# Antibody Fv variants against mouse Rbm12b1

This site on mouse RNA-binding protein 12B-A (Rbm12b1) is mostly loops, rich in arginine and lysine, with acidic residues close by. Its basic side chains pose a double problem: their charged tips need polar partners or water, while their long hydrocarbon stems suit nonpolar surroundings.

Target sequence: FYVHLKNLSLNTNKRDLRNLFRDTDLTNDQIKFVYKDERRTRYAFVMFKNQKDYNTALGLHKTVLQYRPVLIDPVSR

Starting Fv: VH: QVQLVQSGAEVKKPGASVKVSCKGSGYTFTDYYMHWVRQAPGQRLEWIGEINPWSGWTRYNQKFKGRVTLTVDISASTAYMELSSLRSEDTAVYYCARDEGWYWAFDIWGQGTLVTVSS VL: DVVMTQSPLSLPVTPGEPASISCRSSQSLVQSDDNTQLNWYLQKPGQSPQLLIYGVSNRFSGVPDRFSGSGSGTDFTLKISRVEAEDVGVYYCMQGTRYPYTFGQGTKVEIK

The predicted pose of the binder on its target:
């Protein structure tokens, strides 16, 4: 179960995302920041181990993190 | 109000260095890539490089590698471009520009800094 | 490097008439996510460049709707449906898809 995070601050780290998804069972290995040609982007992928956590994460769509509403879209992998 | 304000015009001799500053205000400085672009008289815009102000990561146009250094002072919300071993063909207006982060589009530009290199 | 070629380089226009500027890239700007980083800037006389269009066709905030962008792959177009006196200046296309990022030569739009 993957979600695509968009509009992240460039200074967002994995701890910030674990705090955002604190109602899920999320570890650092489940978070991948997206780079284009070694350039950090505002995108990340997050894998959830179960449907409950995945649905919880989707419900946080547009939650503000570091002054930006995080866009959370489903991804089939 | 989002602004980028650059340091004033410079006159330099060939072989010297120049350091141009760019102070950002009205936004979270560390949340946007800063780019540097120049425009020689009558010429197209030319991308020099970019810096992530949070991490300090940089990328340079290979044309300038070895002569350009980009830095930031986070506490002053200021980016710097230093160009060394100046030549007459480095005479140009130098701009800083903020990257909006979605389309590599430069949504805010500084006013430009004229650097003149003459013997 | 990706070469961006604009046509025409000089475009004298009559106010109220349409204008069209072509931009062609030496390589395709298509990416797997269909997110094409092709942007347009206007540099008015004596000013810094300003963003007009981002991502091929999206107008930047405050840009009048007489400006529109289109295209794909290697061929892109900026159109002004009815040119106004304030539209004079040099228009640049820019690609942000491949390092190093590159600009076209510019198209000088002026009132004839």
């Amino acid at each position: 179960f993957y979600v695509h995070l968009k509009n992240l601050s460039l200074n967002t780290n994995k701890r910030d995302l674990r705090n955002l998804f604190r109602d899920t069972d999320l570890t650092n290995d489940q978070i991948k920041f997206v780079y284009k040609d070694e350039r950090r982007t505002r995108y990340a992928f997050v894998m959830f181990k179960n449907q409950k956590d995945y649905n919880t994460a989707l419900g946080l769509h547009k939650t503000v993190l570091q002054y930006r509403p995080v866009l959370i879209d489903p991804v089939s992998r | 109000q989002v602004q980028l304000v650059q340091s004033g015009a410079e006159v330099k001799k060939p072989g010297a260095s120049v350091k141009v500053s760019c102070k950002g205000s009205g936004y979270t400085f560390t949340d946007y890539y800063m780019h540097w672009v120049r425009q020689a008289p009558g010429q197209r815009l030319e991308w020099i490089g970019e810096i992530n102000p949070w991490s300090g990561w940089t990328r340079y146009n290979q044309k300038f590698k070895g002569r350009v250094t980009l830095t930031v002072d986070i506490s002053a919300s200021t980016a710097y471009m230093e160009l060394s071993s100046l030549r007459s063909e480095d005479t140009a207006v130098y701009y800083c520009a903020r990257d909006e982060g979605w389309y590599w589009a430069f949504d805010i530009w500084g006013q430009g800094t004229l650097v003149t290199v003459s013997s | 490097d990706v070469v961006m070629t604009q046509s025409p380089l000089s475009l004298p226009v009559t106010p109220g008439e349409p204008a069209s500027i072509s931009c062609r890239s030496s390589q395709s700007l298509v990416q797997s996510d269909d997110n094409t980083q092709l942007n347009w800037y206007l540099q008015k006389p004596g000013q810094s460049p300003q963003l007009l269009i981002y991502g091929v066709s999206n107008r930047f905030s405050g840009v009048p709707d007489r400006f529109s962008g289109s295209g794909s792959g290697t061929d892109f177009t900026l159109k002004i449906s009815r040119v106004e006196a304030e539209d004079v200046g040099v228009y640049y296309c820019m690609q942000g898809t491949r390092y190093p990022y590159t600009f076209g030569q510019g198209t000088k739009v002026e009132i004839k």

All structures and binding outcomes here were computed, not measured. Binder residues carry H: (heavy chain) or L: (light chain), target residues have no prefix, and numbering is sequential along each chain.

## Trial 1: H:E50W/H:W104E

The H:E50W/H:W104E variant was predicted to engage the target less strongly than the starting design, which remained the current lead. H:E50 in CDR-H2 had formed a salt bridge with R39, and H:W104 in CDR-H3 had rested against K36 and R39. The variant could not be placed reliably. Removing both charge pairing and aromatic cover from R39 was a plausible cause.

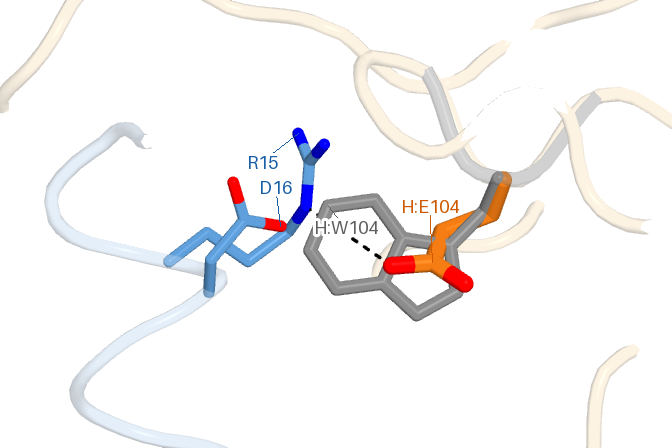
H:W104E with target R15 and D16, the old binder laid onto the new pose (old side chain gray, new orange, target residues blue). Each close-up shows one of several predicted models, with close polar atoms joined by dashes; a bond that most other predictions lack is treated as absent in the text.

## Trial 2: H:W54T/H:G101W

With H:W54T/H:G101W, computed binding was down against the current lead. H:W54 in CDR-H2 had lain against N11, while H:G101 in CDR-H3 had only grazed R42. No dependable pose emerged. Tryptophan may have crowded the space left by glycine, although the two substitutions were not separated.

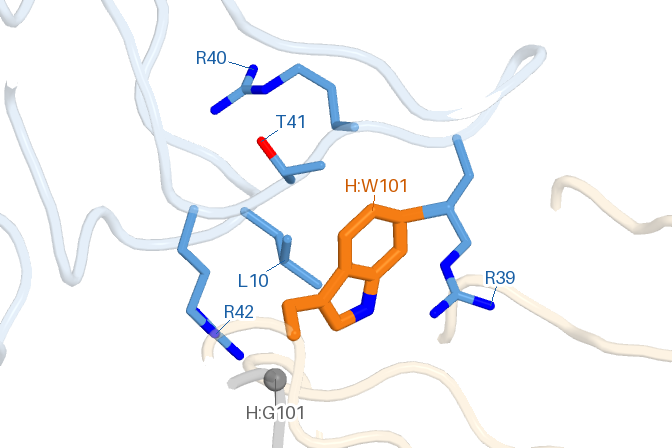
H:G101W with target L10, R39, R40, T41 and R42.

## Trial 3: H:W54S/H:W102Y

Following H:W54S/H:W102Y, the complex showed improved predicted binding, and this variant became the current lead. H:W102 in CDR-H3 had packed against N7. Tyrosine kept that contact, hydrogen-bonded to the N7 side chain and backbone, and also lay against R42 and Y43. The small H:S54 gave up packing against N11, merely brushing it and L10.

Elsewhere, H:H35 gained a hydrogen bond to R39, and H:D31 lost its packing with R68. A ring bearing a hydroxyl seemed well suited to this polar patch, but either substitution could have supplied the gain.

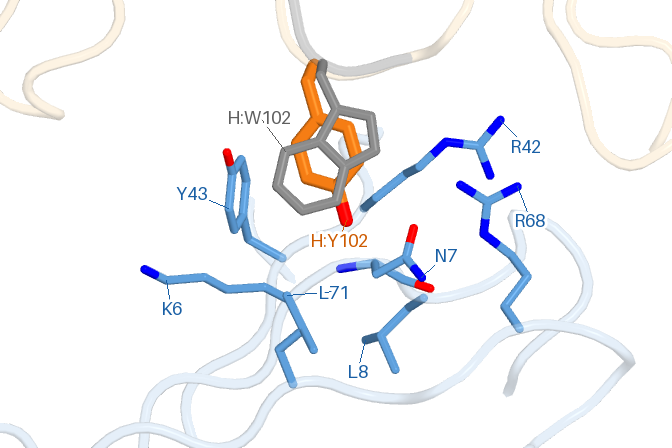
H:W102Y with target residues including N7, R42 and Y43.

## Trial 4: H:N52Y

Per the model, H:N52Y probably lowered affinity sharply relative to the current lead. H:N52 in CDR-H2 had made only marginal contact with L10, and the variant had no trustworthy pose. With so little contact to lose, the likelier problem was insufficient room for a ring.

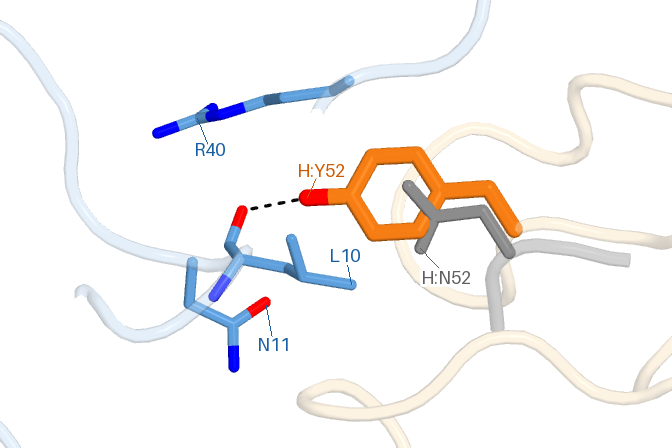
H:N52Y with target L10, N11 and R40.

## Trial 5: H:S54W/H:E100K

Predicted affinity for H:S54W/H:E100K declined steeply from the current lead. H:S54 had sat lightly against L10 and N11, and H:E100 in CDR-H3 had hydrogen-bonded to R42 through its backbone. The new arrangement was uncertain. Lysine could in principle keep a backbone bond, so charge repulsion near R42 or the restored bulk at H:54 seemed more plausible explanations.

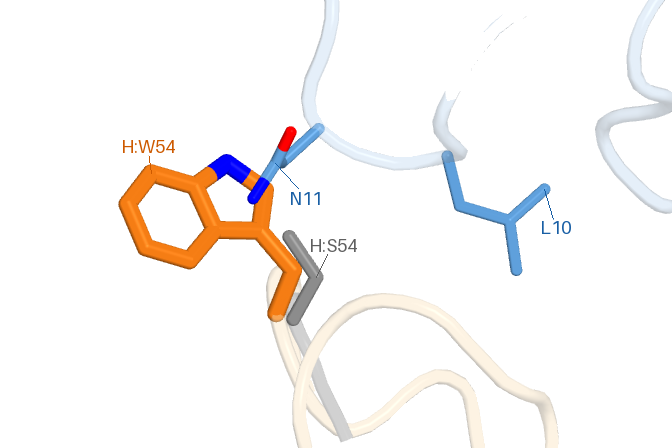
H:S54W with target L10 and N11.

## Trial 6: H:S54W/H:E100S

For H:S54W/H:E100S, the predicted outcome was a large loss of affinity against the current lead. The same contacts with L10, N11 and R42 were at stake, and again no reliable complex resulted. Because serine is neutral, added positive charge could not explain both trials. They shared the loss of glutamate and the return of tryptophan.

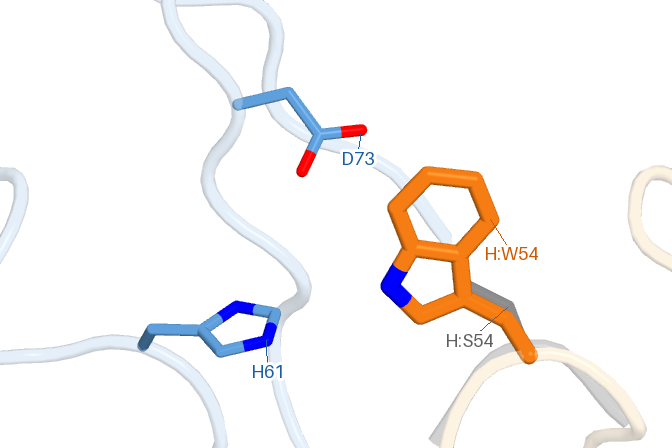
H:S54W with target H61 and D73, the old binder laid onto the new pose.

## Trial 7: H:Y32E/H:S54W

The H:Y32E/H:S54W variant engaged the target far less strongly in the model than the current lead did. H:Y32 in CDR-H1 had hydrogen-bonded to R68, and the variant's placement was too uncertain to show whether glutamate could replace it. Suspicion also fell on H:S54W, common to trials 5 through 7. However, it was never tested alone, and the starting design had accommodated that tryptophan against N11.

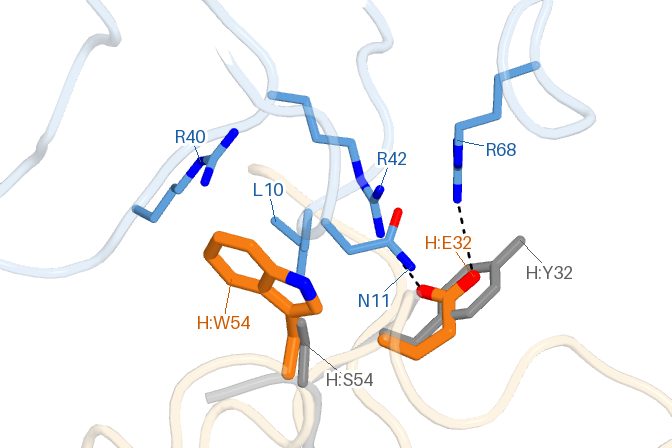
H:Y32E/H:S54W with target L10, N11, R40, R42 and R68.

## Trial 8: L:Q31W

With L:Q31W, computed binding was up against the current lead, and the substitution was carried forward. In CDR-L1, glutamine's hydrogen bond to K36 gave way to tryptophan packing across V34, K36, T41 and Y43. H:W104 also gained contact with T41, while H:Y102 lost a hydrogen bond to N7. Covering the lysine stem and its neighbours with a broad ring apparently outweighed the polar contacts surrendered.

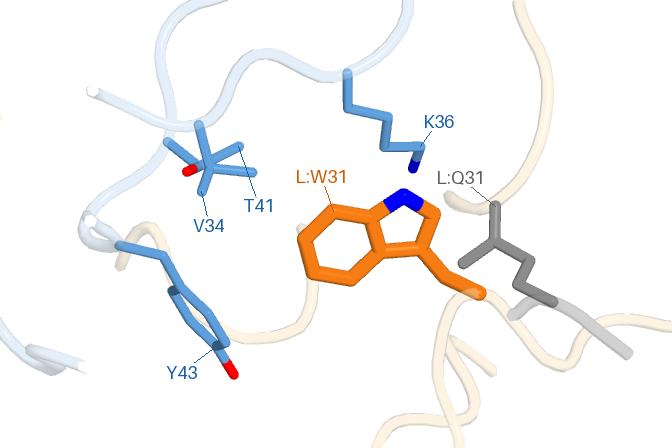
L:Q31W with target V34, K36, T41 and Y43.

## Trial 9: L:Q37K

Following L:Q37K, modelled binding was impaired relative to the current lead. L:Q37 in CDR-L1 had hydrogen-bonded to K36, whereas lysine only skimmed Y43, perhaps repelled by K36. Target R39 lost its hydrogen bond with H:H35 and its packing with H:W104. New contacts, including those between L:D34 and Y43, did not appear to compensate.

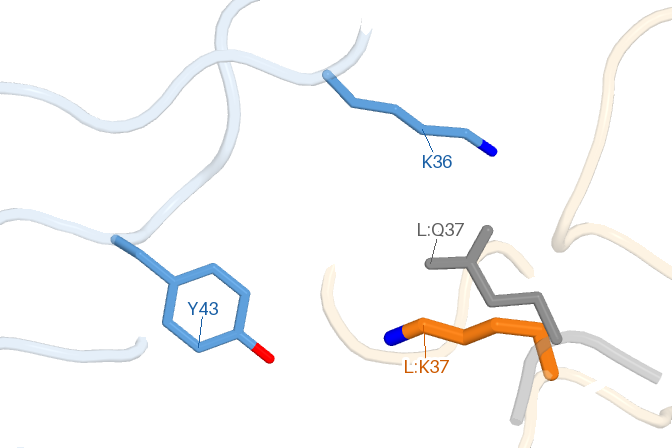
L:Q37K with target K36 and Y43.

## Trial 10: L:Q37D

Per the model, L:Q37D probably lowered affinity compared with the current lead. Aspartate replaced the hydrogen bond to K36 with a salt bridge, and H:S54 gained a hydrogen bond to N11. However, the L:T97 backbone released K36, L:W31 left T41, and H:H35 lost its bond to R39. Pairing the charge may have cost more in desolvation and disturbed neighbours than it returned.

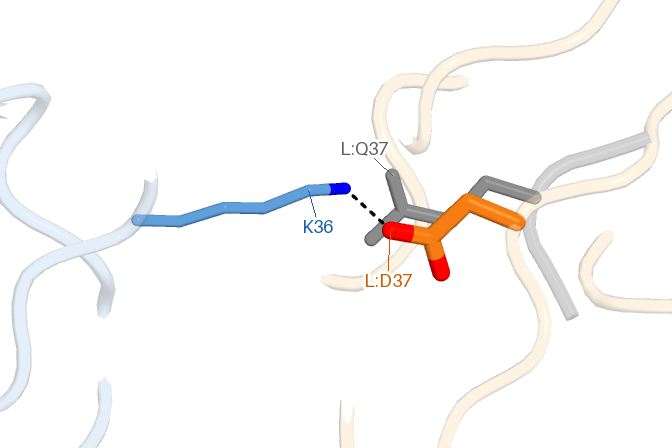
L:Q37D with target K36.

## Trial 11: H:Y32D

Predicted affinity for H:Y32D fell far below that of the current lead. The tyrosine that hydrogen-bonded to R68 was gone, and no credible pose was found. This single substitution suggested that a short acid could not replace the ring's reach and shape, even near arginine, consistent with trial 7.

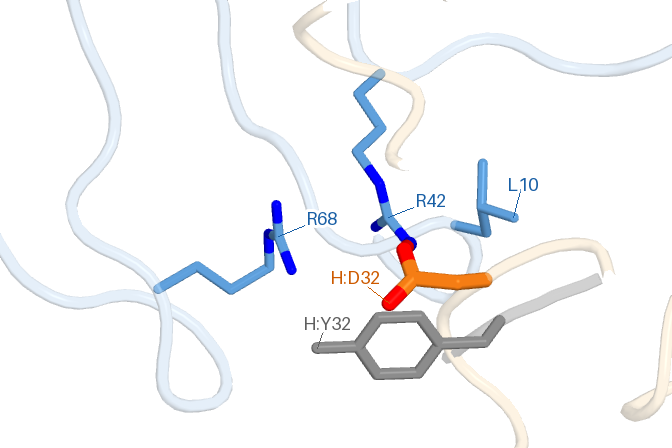
H:Y32D with target L10, R42 and R68.

## Trial 12: L:Q37Y

For L:Q37Y, the predicted outcome was a gain of affinity, making this variant the current lead. Tyrosine packed against K36 where glutamine had hydrogen-bonded. H:R59 traded packing for a salt bridge with D37, L:W31 reached D37, and H:Y102 recovered its bond to N7. Contacts from H:W57 to E38 and from the H:E100 backbone to R42 disappeared. Read alongside trials 9 and 10, this suggested that aromatic cover suited L:37 better than either charge.

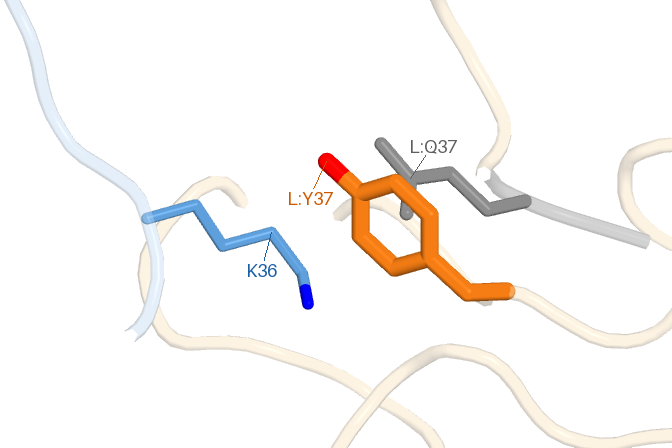
L:Q37Y with target K36.

## Trial 13: L:Y101Q

The L:Y101Q variant was expected to engage the target less strongly than the current lead. L:Y101 in CDR-L3 had only grazed R39, and glutamine made no consistent target contact. Despite new packing at D37 and E38, the H:H35 bond to R39, the H:R59 salt bridge with D37 and H:W104 packing against K36 were lost. The tyrosine may have braced neighbouring binder residues.

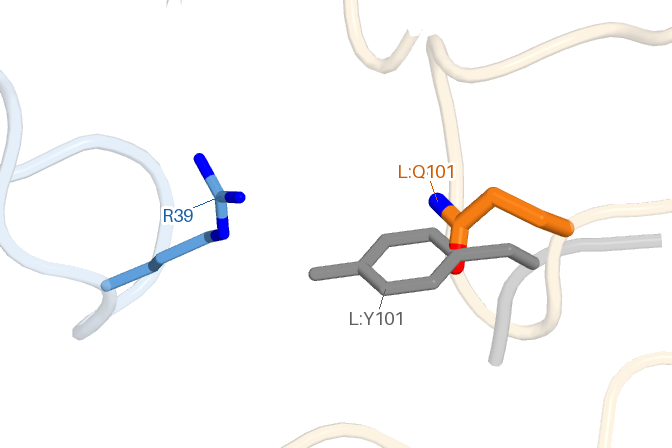
L:Y101Q with target R39.

## Trial 14: H:N52A/H:G101Q

With H:N52A/H:G101Q, computed binding was down against the current lead. Alanine lost asparagine's faint contact with L10, while H:Q101 packed against L10 and R42, more than glycine had managed. Packing also grew along D37 to R39, but H:D31 no longer lay against R68, and H:H35 lost its bond to R39. These mixed changes did not clearly explain the decline or implicate either substitution.

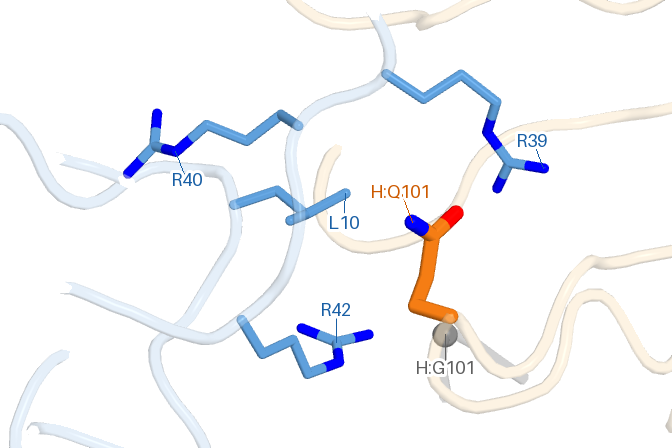
H:G101Q with target L10, R39, R40 and R42.

## The best-ranked design

The trial 12 variant, carrying H:W54S/H:W102Y/L:Q31W/L:Q37Y, ranked highest. Its predicted binding was far better than the starting design's, and its interface was modelled with confidence.

Final Fv: VH: QVQLVQSGAEVKKPGASVKVSCKGSGYTFTDYYMHWVRQAPGQRLEWIGEINPSSGWTRYNQKFKGRVTLTVDISASTAYMELSSLRSEDTAVYYCARDEGYYWAFDIWGQGTLVTVSS VL: DVVMTQSPLSLPVTPGEPASISCRSSQSLVWSDDNTYLNWYLQKPGQSPQLLIYGVSNRFSGVPDRFSGSGSGTDFTLKISRVEAEDVGVYYCMQGTRYPYTFGQGTKVEIK

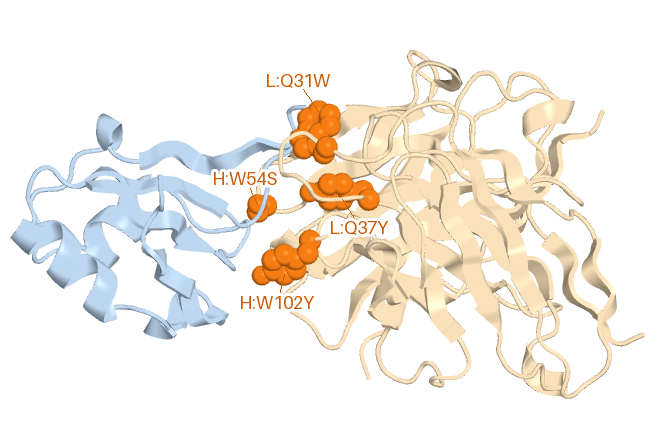
The whole final complex, target pale blue and binder pale orange, with side chains that differ from the start as orange spheres.

## What this target wants

The predictions favored a mixture of acids and rings around target arginines. R39 took salt bridges from H:E50 and H:D99, a hydrogen bond from H:H35, and packing from H:Y33, H:W57 and H:W104. H:D31 paired with R42 and R68, and H:Y32 hydrogen-bonded to R68. The basic H:R59 met the acidic D37 and E38.

Around K36, they favored aromatic side chains at L:31 and L:37, with the L:G96 and L:T97 backbones supplying hydrogen bonds. Tyrosine at H:102, against N7, R42 and Y43, was favored together with serine at H:54.

They disfavored either charge at L:37, an acid at H:32, a bulky ring at H:52, and glutamine in place of L:Y101. Enlarging H:G101, replacing H:E100, restoring H:W54, and replacing H:E50 and H:W104 also fared poorly, though only combined substitutions supported those cautions.